The starting design is a nanobody that lies against a DUF1902 domain-containing protein from Methylobacterium, touching it with both its CDR loops and one face of its framework.

Target sequence: MALFIVQIAYDVDAEVWYVDKSDVEGLRAEAPTSDALIARIPTMAAELLEENEPGLGEVAIEIIAHRHARISISAAA

Starting nanobody: EVQLVESGGGQVETGGSLRLSCQASGSNFEYYDMAWFRQRPGKEREFVATITAVRGEKTYGSSVKGRFTISRDNAKSTVYLQMNSLKPEDTAVYYCYAMHEDGLSWGQGTQVTVSS

Residues are numbered sequentially along each chain, without any antibody scheme. The binder's CDR2 meets the target's strand residues D11, V16 and Y18 and the loop around E30, which CDR1 also reaches. CDR3 lies along the target's helical stretch from R40 to L48, while framework side chains cover the target's E25, G26, E51 and N52. Every structure and change in binding described here is predicted, not measured.

Each variant alters the current lead, the best design so far, which at first is the starting nanobody.

The first variant combines A53→S in CDR2 with E101→I in CDR3. The old side chains only graze the target, at E30 and R40 respectively. Put simply, this binder is predicted to stick about as tightly as before. I101 makes a backbone hydrogen bond to the target's R40, but the binder's M99 loses contact with target A29, perhaps offsetting it. Neither change is kept.

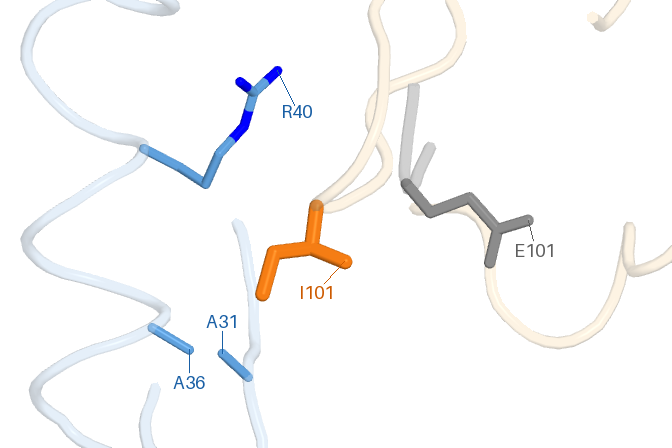
E101→I near target A31, A36 and R40, with the old side chain gray, the new one orange and target residues blue. The close-ups each come from a single predicted structure, whose polar contacts are dashed; the description keeps to bonds found in a majority of the models.

Next come Y97→E and L104→I, both in CDR3. Y97 hydrogen-bonds to the backbone of target G26 and rests on L48, while L104 lies against target E47. Against the current lead, the pair is predicted to make a far poorer binder. No reliable pose emerges. A glutamate near the target's acidic helix may be repelled, though isoleucine's different branching could also matter.

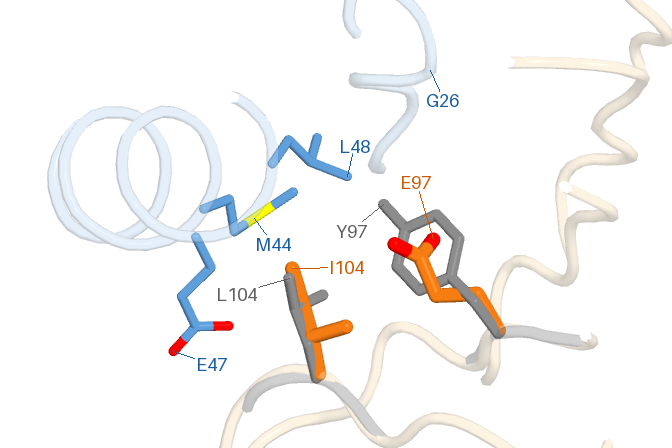
Y97→E and L104→I, laid onto the lead's pose, with target G26, M44, E47 and L48.

Another variant pairs R55→V with H100→P. In CDR2, R55 forms a salt bridge with target D11, lies across V16, Y18 and E30, and bonds to E30 through its backbone. H100 has a backbone hydrogen bond to target R40. Here predicted binding worsens sharply, and the binder cannot be placed with confidence. Valine lacks arginine's reach and charge, and proline restricts the backbone, so either could be responsible.

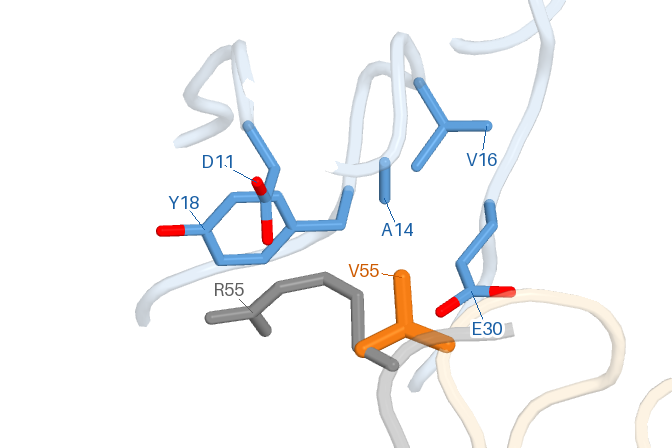
R55→V with target D11, A14, V16, Y18 and E30.

T50→I and V54→I both fall in CDR2. T50 leans on target R28, and V54 touches target V16 while its backbone bonds to E30. Versus the current lead, this variant is expected to bind equally well, and the lead stays. The isoleucines keep the same contacts, suggesting that both sites accept a little more hydrophobic bulk without profiting from it.

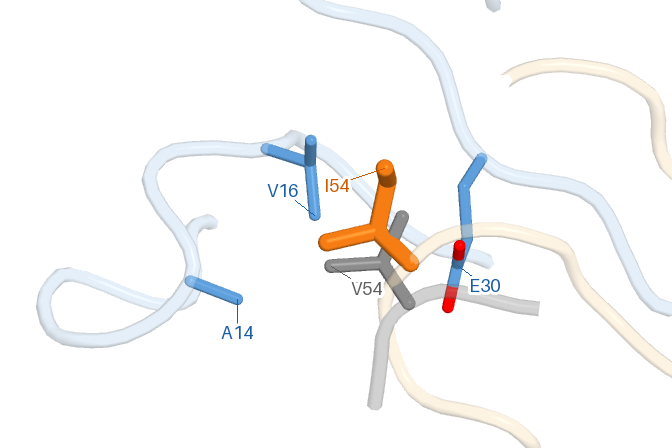
V54→I with target A14, V16 and E30.

E57→M replaces a CDR2 residue that brushes target Y18, V19 and R28, and L104→V shortens the side chain on target E47. The modelled binder sticks much less tightly. Its pose is uncertain, so contacts offer no explanation. Valine may be too short to reach the helix, or E57 may offer a useful charge near R28.

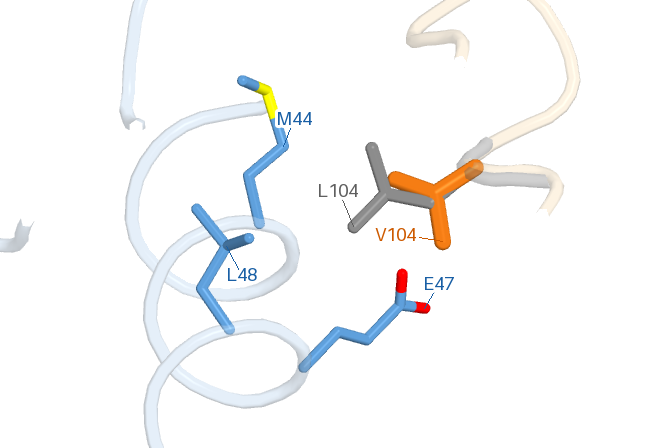
L104→V, laid onto the lead's pose, with target M44, E47 and L48.

T52→N alters a residue that touches and hydrogen-bonds to target E30, while G103→E adds a side chain where CDR3 has no lasting contact. The prediction is a poorer binder than the current lead, with no dependable pose. Asparagine may not reproduce the hydroxyl's bonding geometry, and replacing glycine could strain the loop.

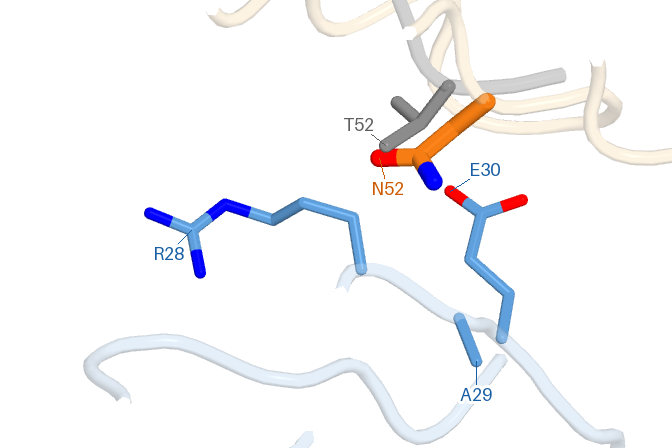
T52→N with target R28, A29 and E30.

Now D33→S in CDR1 accompanies E101→I. D33 bonds to the backbone of target E30 but sits close to that residue's negative charge, and E101 just skims target R40. Computed binding improves greatly, and this variant becomes the current lead.

S33 bonds to the backbone of target R28, and I101 settles against target A31 and R40. The binder also gains a backbone hydrogen bond from R45 to target E51, a hydrogen bond from Y97 to target E47, and packing of M99 on target L27. Serine probably relieves charge repulsion while still offering a hydrogen bond. E101→I made little difference alongside A53→S, which points toward D33→S, but the two changes may cooperate.

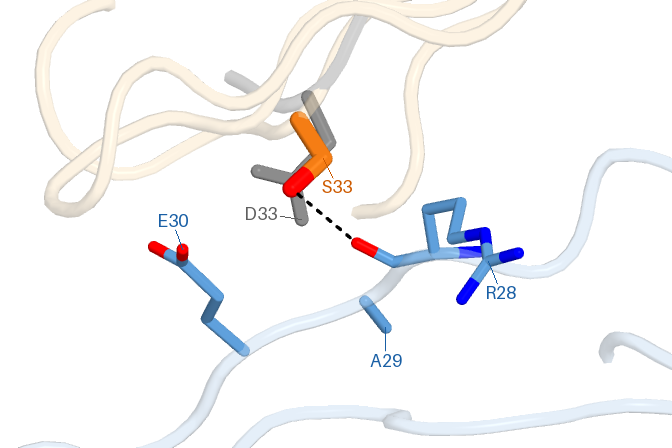
D33→S with target R28, A29 and E30.

S33→Y and V54→N follow. S33 holds the backbone of target R28, and V54 now covers target A14 and V16. Versus the new lead, the variant is predicted to bind far worse, and no trustworthy pose is found. Tyrosine may be too large so close to the target's loop, and asparagine is a poor match for a hydrophobic patch.

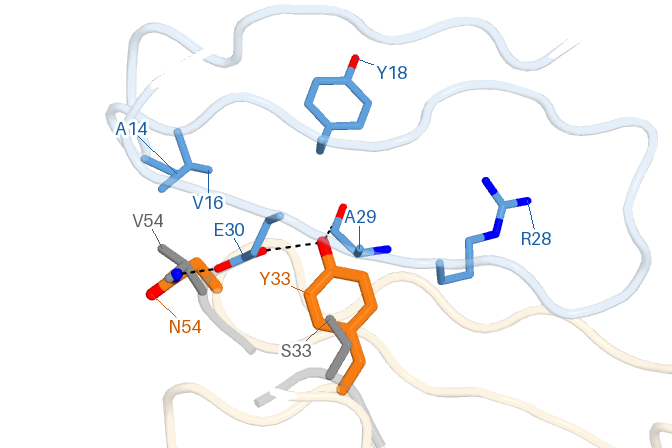
S33→Y and V54→N with target A14, V16, Y18, R28, A29 and E30.

Y97→K comes with L104→P. Y97 bonds to target E47 and rests on L48, and L104 spans target T43, M44 and E47. In short, this binder is expected to stick less tightly. K97 forms a salt bridge with E47, but P104 loses steady contact, and the binder's M99 shifts from target L27 and R28 to L48. The new charge pair apparently cannot repay the disturbed packing.

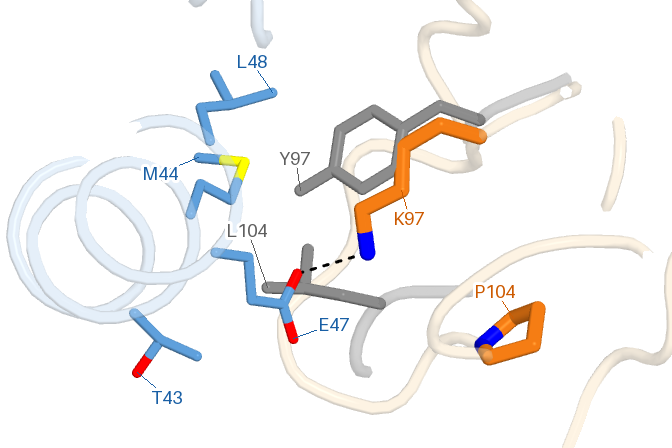
Y97→K and L104→P with target T43, M44, E47 and L48.

R55→F and L104→Y put aromatic rings in place of the arginine paired with target D11 and the leucine on the target's helix. Against the current lead, they are predicted to leave a much poorer binder, whose position is unresolved. Phenylalanine cannot form the salt bridge, and tyrosine may fit the helix badly.

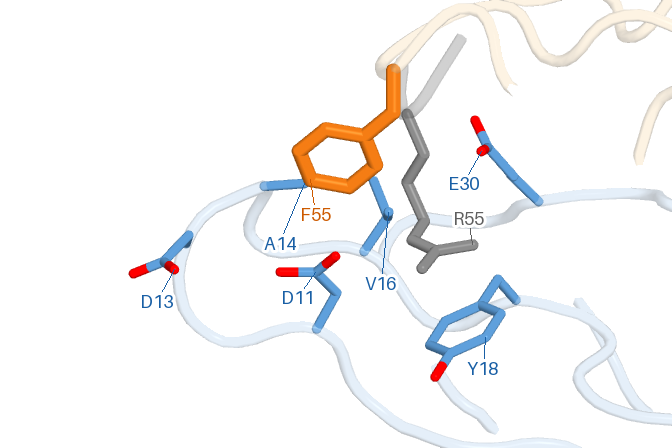
R55→F, laid onto the lead's pose, with target D11, D13, A14, V16, Y18 and E30.

R55→Y changes the same partner of target D11, this time with I101→N at the contact with target A31 and R40. Modelled binding falls steeply, with no convincing pose. A hydroxyl is probably no substitute for a positive charge, and asparagine gives up isoleucine's nonpolar surface.

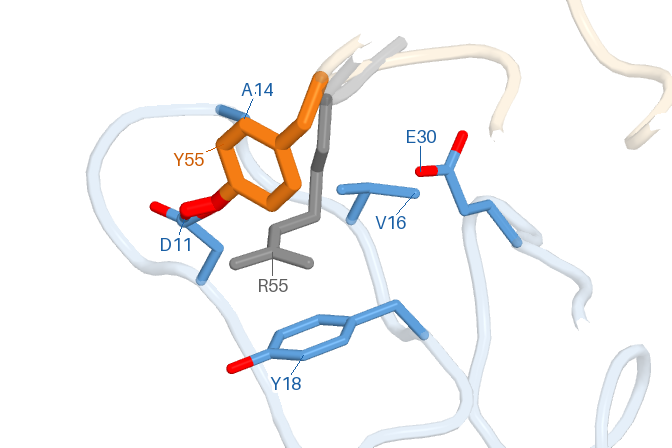
R55→Y with target D11, A14, V16, Y18 and E30.

V54→M lengthens the residue on target A14 and V16, while Y97→I removes the tyrosine touching target E47 and L48. This variant is predicted to bind as well as the current lead, which stays. M54 keeps V16 and the backbone bond to E30. I97 makes no steady contact, and the binder's L104 moves from target T43 toward L48. Tyrosine's contacts therefore seem dispensable, at least in this pairing.

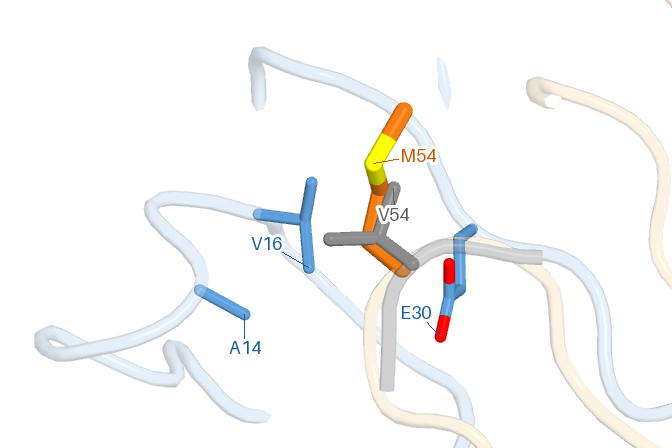
V54→M with target A14, V16 and E30.

A53→S returns, now with I101→F. In the current lead, A53 bonds through its backbone to target E30, and I101 sits on target A31 and R40. The computed binder holds on less tightly. S53 adds a hydrogen bond to E30, but F101 trades R40 for target P32, and the binder's Y97 loses its bond to target E47. The ring may nudge CDR3 out of place.

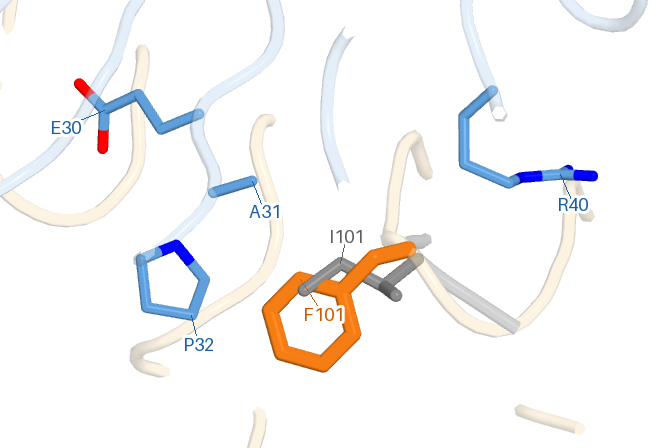
I101→F with target E30, A31, P32 and R40.

A53→E changes that same neighbor of target E30, and L104→F enlarges the residue on target T43, M44 and E47. Against the current lead, the prediction is a far poorer binder. E53 loses the backbone bond and brings its charge close to E30, while F104 retains only E47. The binder's R45, V54 and Y97 lose contacts too. Repulsion like that suspected for D33 probably combines with poorer helix packing.

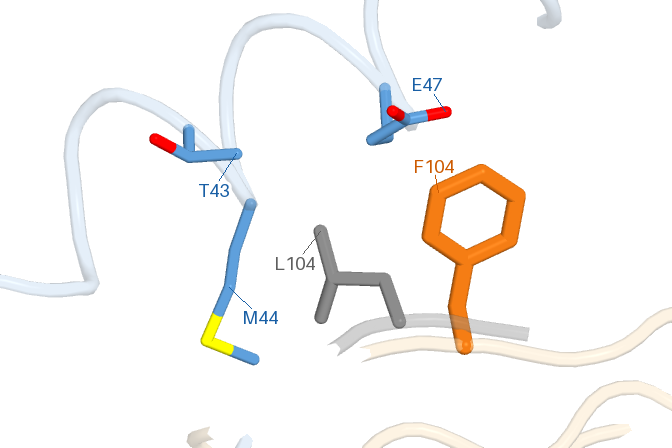
L104→F with target T43, M44 and E47.

T50→D places an acid at the contact with target R28, and R55→Y again replaces the partner of target D11. Predicted binding drops heavily, and the pose is left in doubt. Aspartate might pair with R28, but any benefit seems insufficient without R55, and the aspartate could itself be harmful.

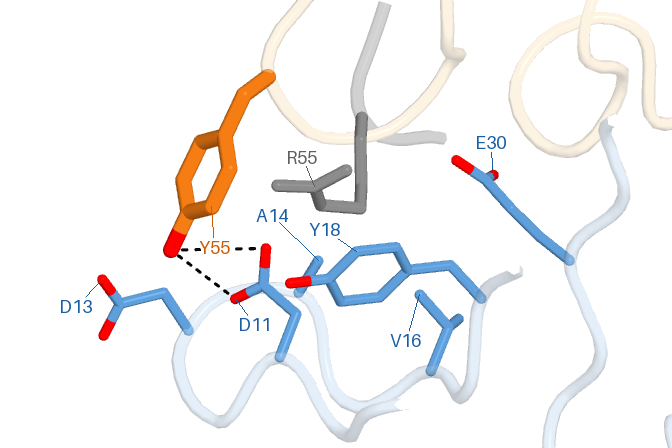
R55→Y with target D11, D13, A14, V16, Y18 and E30.

Y31→R changes a CDR1 residue with no lasting target contact, and M99→Q changes one lying on target L27 and R28. Versus the current lead, this variant is predicted to bind better, and it takes over as lead.

R31 still makes no steady contact. Q99 hydrogen-bonds to the backbone of target G26 and R28 and packs against R28 and M44. The binder's I101 now reaches target L37, and W106 bonds to target E47 as Y97 lets go, while T52 and R55 lose some packing on target E30. Glutamine likely helps because it has methionine's reach plus an amide that can pair with exposed backbone. R31 could still contribute through its charge on this acidic target.

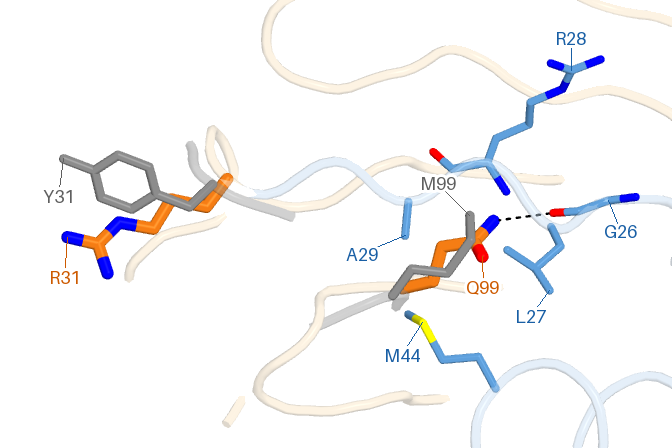
M99→Q and Y31→R with target G26, L27, R28, A29 and M44.

V54→I, at the contact with target A14 and V16, is now paired with I101→G, which strips the side chain from target A31, L37 and R40. Put simply, the binder is predicted to stick far less tightly. I54 still touches V16, but G101 hardly reaches R40, and the binder's S33 loses its bond to target R28. Since V54→I was tolerated earlier, the lost packing and added flexibility at 101 are the likelier causes.

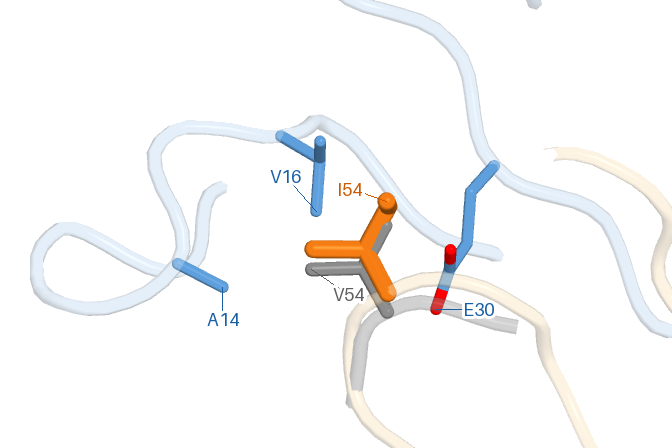
V54→I with target A14, V16 and E30.

Y97→W enlarges the ring on target L48, and I101→R puts a charge at the contact with target A31, L37 and R40. The expected result is a much poorer binder than the current lead, with no credible pose. Arginine may be repelled by R40, and tryptophan may crowd the interface.

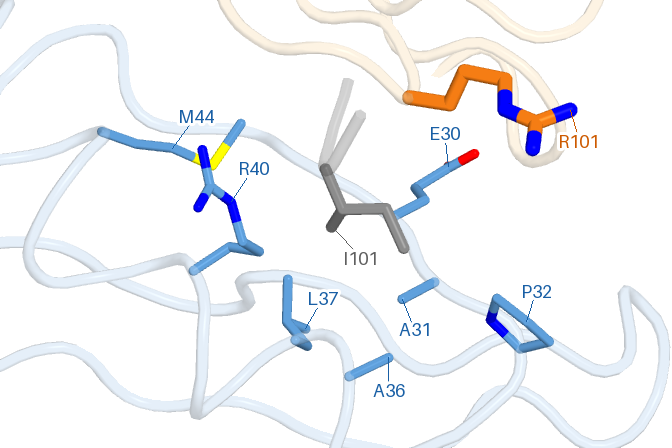
I101→R, laid onto the lead's pose, with target E30, A31, P32, A36, L37, R40 and M44.

Q99→S shortens the residue bonded to the backbone of target G26 and R28, and L104→Y replaces the leucine on target M44 and E47. Computed binding worsens greatly. S99 bonds to target R40 instead, and Y104 bonds to E47 but leaves M44. The binder's S33 loses its bond to target R28, and I101 slips off target A31 and L37. The new hydrogen bonds seem to come at the cost of the overall fit.

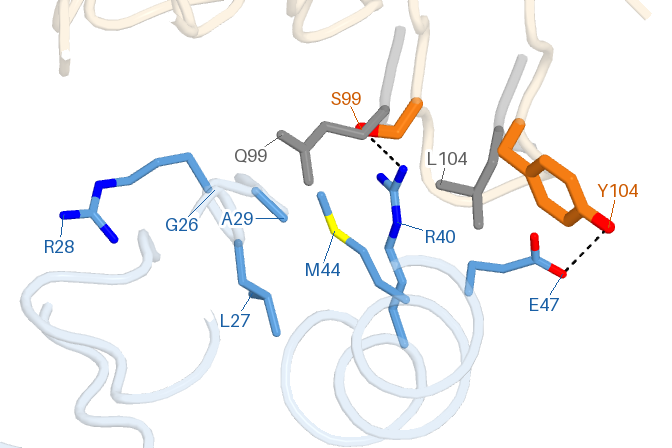
Q99→S and L104→Y with target G26, L27, R28, A29, R40, M44 and E47.

The best design overall carries Y31→R, D33→S, M99→Q and E101→I. It is predicted to bind far better than the starting nanobody, with a confidently modelled interface.

Final nanobody: EVQLVESGGGQVETGGSLRLSCQASGSNFERYSMAWFRQRPGKEREFVATITAVRGEKTYGSSVKGRFTISRDNAKSTVYLQMNSLKPEDTAVYYCYAQHIDGLSWGQGTQVTVSS

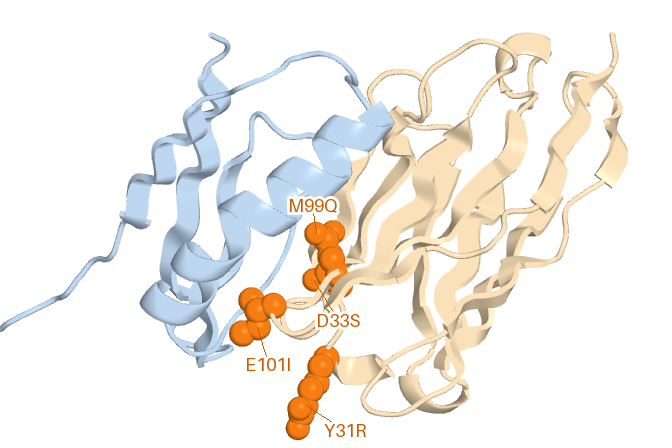
The whole final complex, with the target pale blue, the binder pale orange and side chains that differ from the start as orange spheres.

Because changes came in pairs, individual preferences remain inferences. The predictions favor a binder that hydrogen-bonds to the target's loop backbone at G26 and R28, using a small neutral polar residue at binder position 33 and a longer amide at 99. They favor arginine at 55 opposite target D11, threonine at 52 beside target E30, and a hydrophobic residue at 54 on target V16. Along the target's helices, they favor isoleucine at 101 against A31, L37 and R40, and leucine at 104 against M44 and E47. Binder position 97 tolerates isoleucine as well as tyrosine, and the framework contacts from F37, R45, F47 and W106 go untested. The predictions argue against acids near target E30, bulk at 33, glycine or large side chains at 101, and replacing R55 or L104, even when a replacement offers a new hydrogen bond.